# Nanobody mutations at the interface with a bacterial Ryr domain protein

The target is a bacterial ryanodine receptor Ryr domain-containing protein.

Target sequence: MKESKQTYIPSPMDLSSVELPESLIELSEMIAKNVHEVWSKSRMDEGWTYGPERDDIHKKHPCLVPYEDLPEGEKEYDRNTALNTIKLVKHLGYKIEKGK

Starting nanobody, numbered sequentially along the chain: QVQLQESGGGLVQAGGSLRLSCTTSGFTFSIQAISWFRQAPGEEREFVGAIFTVTGAIYYADSVKGRFTISRDNAKNTFYLQMNSLKTEDTAVYYCAAGTPGDRGIDKPNGYAYWGQGTQVTVSS

Here is the predicted structure of the unmutated complex.
Amino acid sequence: MKESKQTYIPSPMDLSSVELPESLIELSEMIAKNVHEVWSKSRMDEGWTYGPERDDIHKKHPCLVPYEDLPEGEKEYDRNTALNTIKLVKHLGYKIEKGK
Amino acid sequence: QVQLQESGGGLVQAGGSLRLSCTTSGFTFSIQAISWFRQAPGEEREFVGAIFTVTGAIYYADSVKGRFTISRDNAKNTFYLQMNSLKTEDTAVYYCAAGTPGDRGIDKPNGYAYWGQGTQVTVSS
Repeated sequence: MKESKQTYIPSPMDLSSVELPESLIELSEMIAKNVHEVWSKSRMDEGWTYGPERDDIHKKHPCLVPYEDLPEGEKEYDRNTALNTIKLVKHLGYKIEKGK
Repeated sequence: QVQLQESGGGLVQAGGSLRLSCTTSGFTFSIQAISWFRQAPGEEREFVGAIFTVTGAIYYADSVKGRFTISRDNAKNTFYLQMNSLKTEDTAVYYCAAGTPGDRGIDKPNGYAYWGQGTQVTVSS
């Protein structure tokens, strides 16, 4: 006889009080760009292409453009993810420095 | 599951002010953005503004810039829409919506996974 199910309850760390030095803002933007590149590559590999409106039937998405061409609000999705990750690194006691 | 509940709607004269609240609850690990939309009878839902939960960045539709302000109270899991200098064309049902990781389209309803039931705002002349 075994316990047949284990209900998974996610418990992300609370990073709301973590503050970051301004020196990491440039890093956060570089990470945000790469998040967009990964998302875009995955979509295009699945047959999605640019279209001015999202269309799931014909696989069109308005955000399938270079990161620099995204509206600022769309870049913010990637920045939000990037900043949260950097906060986690700091919360775990690591120090982030640019080499050389 | 994320649950959203709007409050604070009502009747107000043109030129007046009203503050809406959106209270969030549930076990969902991440709300990436909270947005306000509005819908007048016979119209599509129209983007009003959004706040991103980690960066704190706030974006507004052009039609409300300078008149509406989004803010948050982390202690209460509550987001606010302060509406000033109200016009009759601001009359609508106002919704808050929550985006999660992987969502895109800040100003599109299909960019948001979770929605409140809406609160009516009526601006009389």

All structures and effects on binding described here are computed, and none has been measured.

## 1. F52L and N110S

With F52L and N110S, predicted binding is greatly reduced, and the starting nanobody remains the reference. In CDR2, F52 lies against target E76, Y77 and N80, while N110 in CDR3 only grazes target R54. The candidate cannot be placed reliably. Losing the broad aromatic surface is a plausible cause, although the two mutations are not separated.

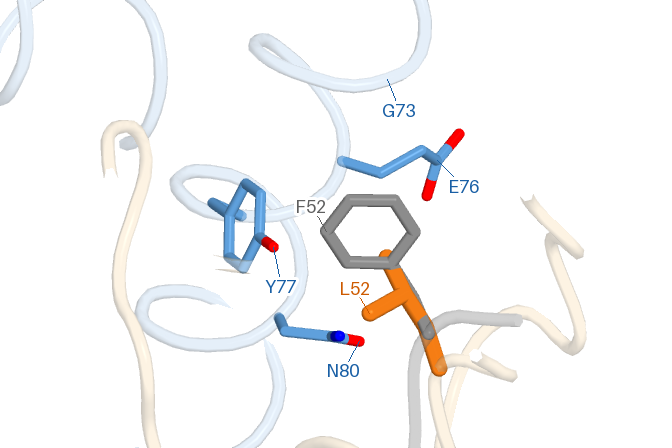
F52L beside target G73, E76, Y77 and N80, with the old side chain in gray, the new one in orange and target residues in blue. In every panel, a dashed line is a polar contact in that particular model; the description keeps to bonds found in a majority of the models.

## 2. D107E and Y112F

Together, D107E and Y112F are predicted to impair binding. In CDR3, D107 sits near the similarly charged target E74, and Y112 brushes target Y77. The mutations keep the negative charge and the aromatic ring, yet no dependable binding mode emerges. These contacts do not explain the loss.

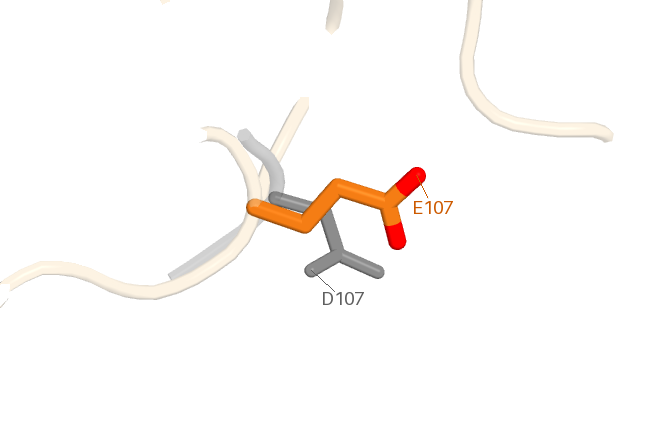
D107E, with no target residue near enough to be drawn.

## 3. I106W, K108H and N110D

The combination of I106W, K108H and N110D is predicted to be very harmful. In the reference, I106 rests on target G73 and E74, and K108 forms a salt bridge with target E53. The candidate's placement is uncertain. Tryptophan may crowd the helix, mostly neutral histidine may forfeit the salt bridge, and a contribution from N110D cannot be excluded.

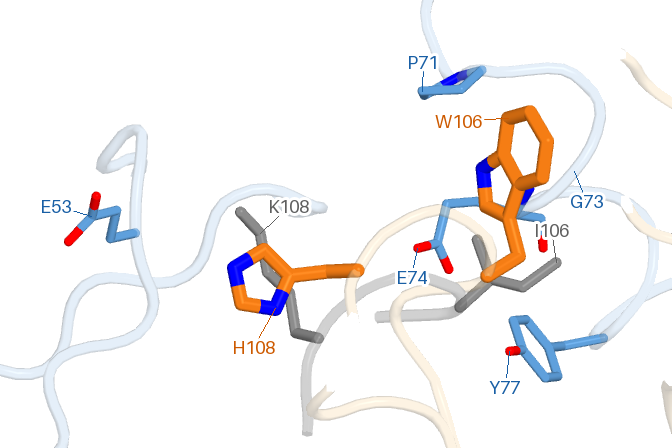
I106W and K108H with target E53, P71, G73, E74 and Y77.

## 4. G102E

G102E leaves predicted binding essentially unchanged and is not retained. The CDR3 glycine has no steady contact, and glutamate only skims target W39 and R43, without forming a salt bridge. Binder A33 gains contact with target Y77 and binder N110 gains a backbone hydrogen bond to target R54, to no clear net benefit.

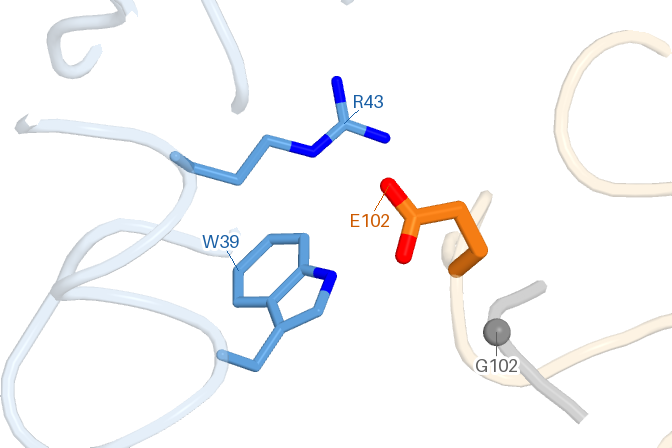
G102E near target W39 and R43.

## 5. A57R and Y59K

When A57R and Y59K enter CDR2, the modelled interface deteriorates sharply. Both original residues touch target E76, and Y59 also hydrogen-bonds to that side chain and to the backbone of target E72. Positive charges might seem suited to this acidic patch, but no convincing complex results. The fit of a small residue and a hydrogen-bonding ring may matter more than charge.

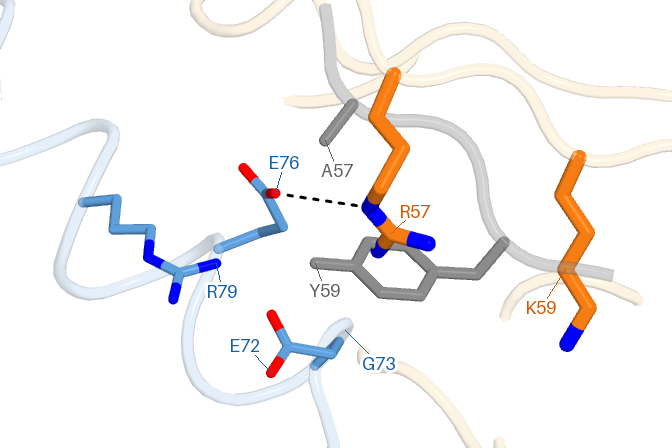
A57R and Y59K with target E72, G73, E76 and R79.

## 6. V54S, R104I and K108R

V54S, R104I and K108R are jointly predicted to impair binding severely. In the reference, V54 contacts target N80, L83, N84 and K87, while R104 and K108 pair with target D78 and E53, respectively. The candidate has no well-defined orientation. Serine offers less nonpolar surface and isoleucine cannot form a salt bridge, so either could contribute, whereas K108R at least preserves charge.

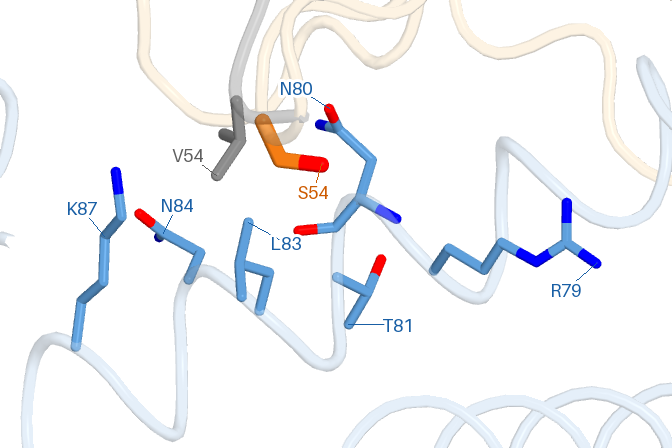
V54S overlaid on the reference pose, with target R79, N80, T81, L83, N84 and K87.

## 7. T53S, V54I and G105T

For the candidate carrying T53S, V54I and G105T, predicted binding is reduced. Binder T53 hardly reaches target N80, while the backbones of binder V54 and G105 hydrogen-bond to target N80 and E74, respectively. Larger branched side chains might disturb these bonds, but the new arrangement is too uncertain to tell.

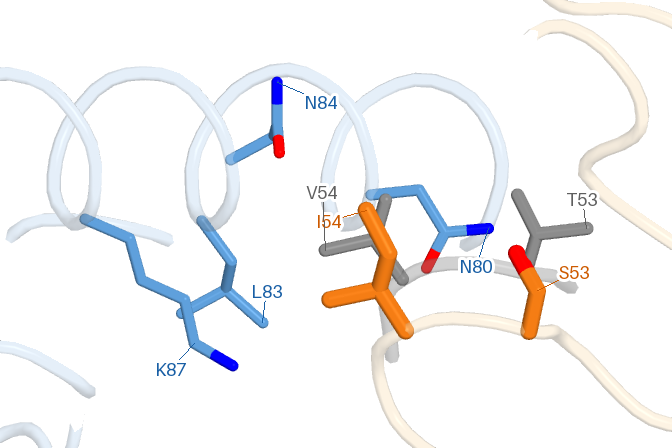
V54I and T53S with target N80, L83, N84 and K87.

## 8. G105L and N110E

With G105L and N110E, the modelled interface improves, and this candidate becomes the reference. L105 keeps the backbone hydrogen bond to target E74 and adds packing against target R54 and P62. E110, like the asparagine before it, makes only glancing contact with target R54. The added leucine surface is the likelier explanation, though neither mutation is tested alone.

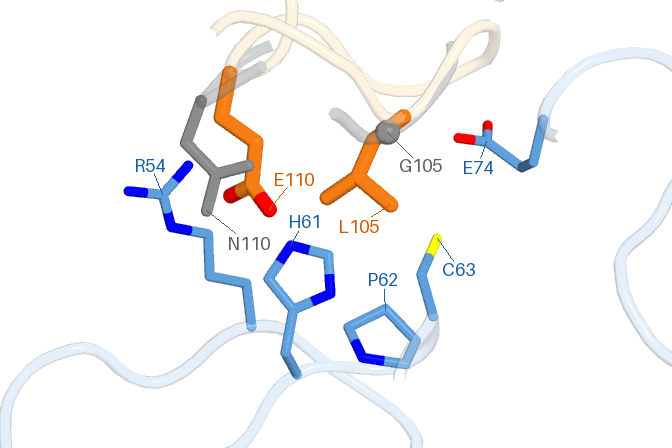
G105L and N110E with target R54, H61, P62, C63 and E74.

## 9. L105K

On its own, L105K is predicted to be highly harmful. It replaces the leucine lying on target R54 and P62, and the nanobody no longer adopts a reliable position. Although target E74 is nearby, a positive charge probably fits poorly against an arginine and a nonpolar proline ring.

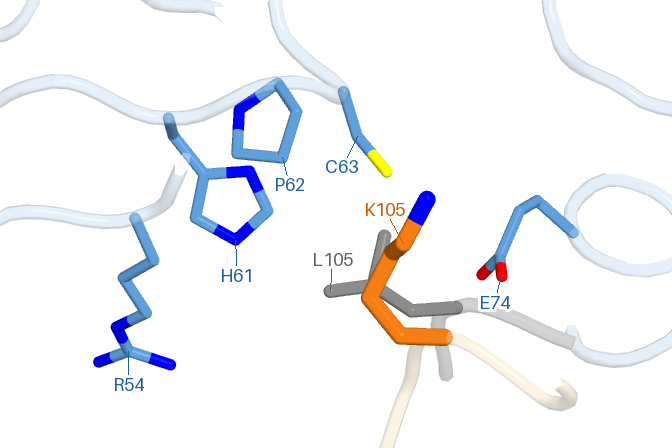
L105K with target R54, H61, P62, C63 and E74.

## 10. F52K

After F52K, predicted binding is greatly reduced. A flexible, charged chain replaces the ring that covers target E76, Y77 and N80, and no trustworthy complex is obtained. Together with the earlier candidate containing F52L, this suggests that the site favors a flat aromatic group.

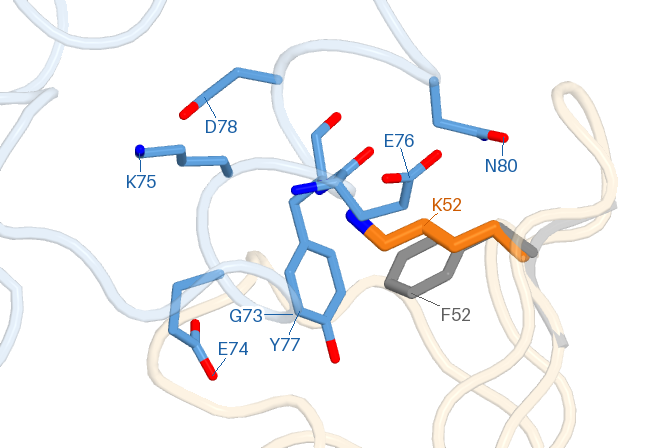
F52K overlaid on the reference pose, with target residues including E76, Y77 and N80.

## 11. I106E

I106E is predicted to impair binding strongly. In the current reference, I106 sits against target G73 and Y77, with its backbone hydrogen-bonded to target E74. The candidate's contacts cannot be assigned, but glutamate would presumably put charge into a nonpolar contact and beside another acid.

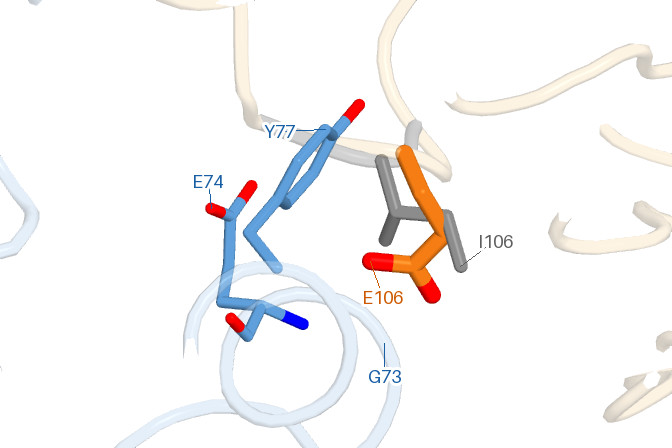
I106E with target G73, E74 and Y77.

## 12. T55W and E110D

With T55W and E110D, the modelled interface deteriorates markedly. Binder T55 hydrogen-bonds to target E76 and nestles against target R79, N80 and L83, whereas binder E110 is peripheral. The resulting geometry is unresolved. Tryptophan removes the hydroxyl and may be too large, although E110D could share responsibility.

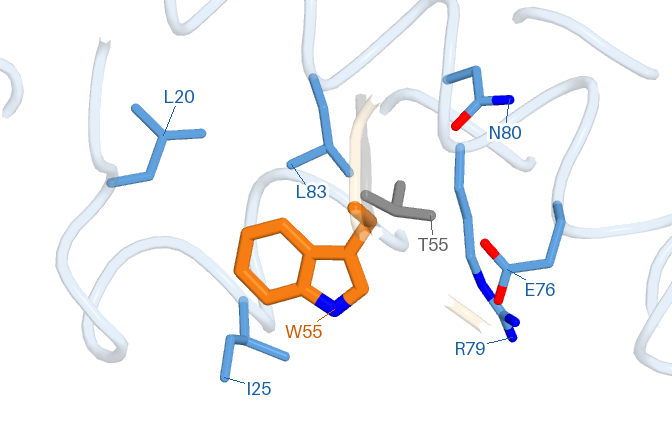
T55W with target L20, I25, E76, R79, N80 and L83.

## 13. A33V

A33V is predicted to be helpful and is carried into the reference. The CDR1 alanine has no steady contact, while valine reaches target Y77, probably filling space beside the ring. Binder R104 gains contact with target W39, and binder I106 gains a backbone hydrogen bond to target Y77. In exchange, binder V54 loses contact with target K87, and R104 gives up its salt bridge and hydrogen bond to target E74.

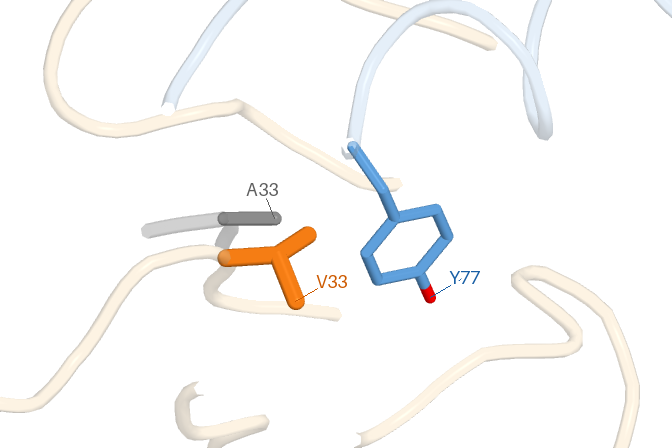
A33V beside target Y77.

## 14. P101G

P101G is predicted to be harmless but brings no clear gain, so the reference stands. The CDR3 proline has no persistent contact, and glycine just brushes target Y77. Binder Q32 trades packing on Y77 for a hydrogen bond to target N80, binder V54 regains target K87, and binder D103 forms a salt bridge with target R43. Greater loop flexibility may offset these additions.

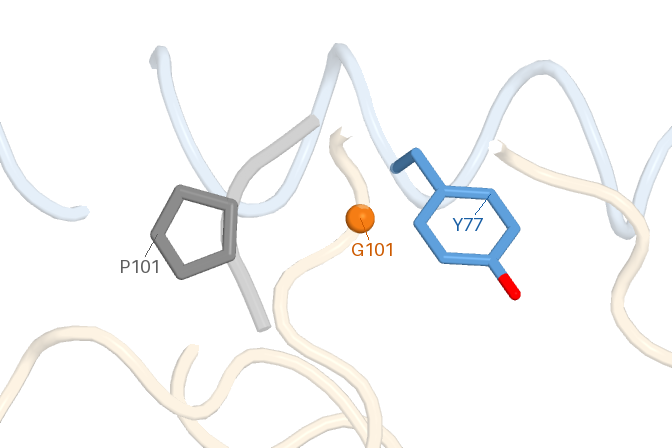
P101G beside target Y77.

## 15. V54N

With V54N, predicted binding is reduced. Asparagine keeps the backbone hydrogen bond to target N80 and adds hydrogen bonds to target N84 and the N80 backbone, while binder Q32 gains a backbone bond to N80. However, position 54 loses its contact with target L83. The new polar bonds apparently fail to repay the lost hydrophobic packing and the cost of removing water from an amide.

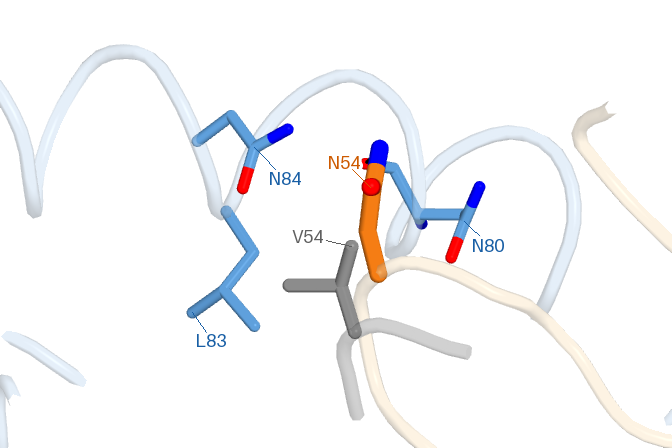
V54N with target N80, L83 and N84.

## 16. F29S, P101G and R104K

F29S, P101G and R104K together are predicted to improve binding, and all three are kept. K104 preserves the salt bridge with target D78 and the contact with target Y77. It leaves target W39 but hydrogen-bonds to target H36 and touches target C63 and E74, while the backbone of binder G102 now bonds to W39. S29 still contacts target P12, and the shifts at binder Q32 and V54 seen with P101G recur. Because P101G alone is neutral, a better fit of lysine is a reasonable inference, but F29S or the combination may also matter.

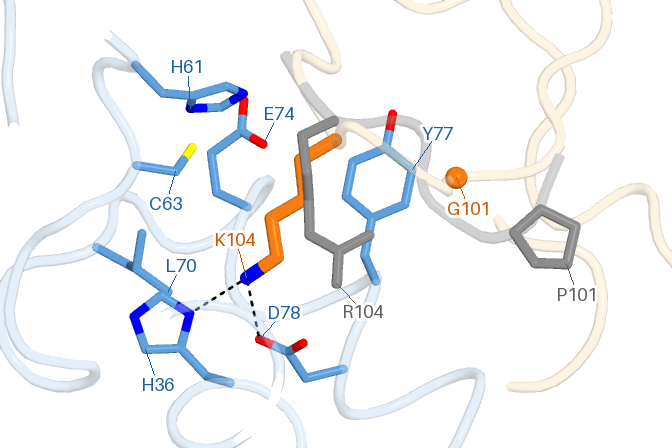
R104K and P101G with target H36, H61, C63, L70, E74, Y77 and D78.

## The resulting design and the target's preferences

Candidate 16 is the best overall. It carries F29S, A33V, P101G, R104K, G105L and N110E, and its predicted binding is greatly improved over the start, with a confidently modelled interface.

Final sequence: QVQLQESGGGLVQAGGSLRLSCTTSGFTSSIQVISWFRQAPGEEREFVGAIFTVTGAIYYADSVKGRFTISRDNAKNTFYLQMNSLKTEDTAVYYCAAGTGGDKLIDKPEGYAYWGQGTQVTVSS

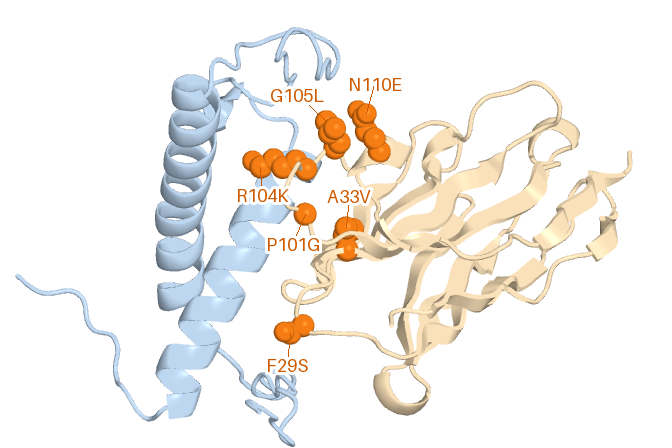
The final complex, with the target in pale blue, the binder in pale orange and side chains that differ from the start as orange spheres.

The predictions favor a binder that closely covers the target's helical stretch from E72 to K87. Nonpolar side chains surround target Y77: an aromatic ring at binder position 52, valine at 33 and isoleucine at 106. Binder position 54 suits a compact hydrophobic residue against target L83, while binder T55 and Y59 supply hydrogen bonds to target E76.

In CDR3, the models favor a positive residue at 104 paired with target D78, with lysine in the best design, and leucine at 105 against target R54 and P62. Binder D103 adds salt bridges to target R43 and R54, and the backbone at 105 and 106 holds target E74.

Single mutations argue against lysine at binder positions 52 and 105, glutamate at 106 and asparagine at 54. Combined mutations caution, less firmly, against tryptophan at 55 or 106 and positive charges at 57 and 59. Overall, the predictions favor modest additions of nonpolar surface that preserve the backbone hydrogen bonds, and disfavor trading existing packing for charge or extra polar bonds.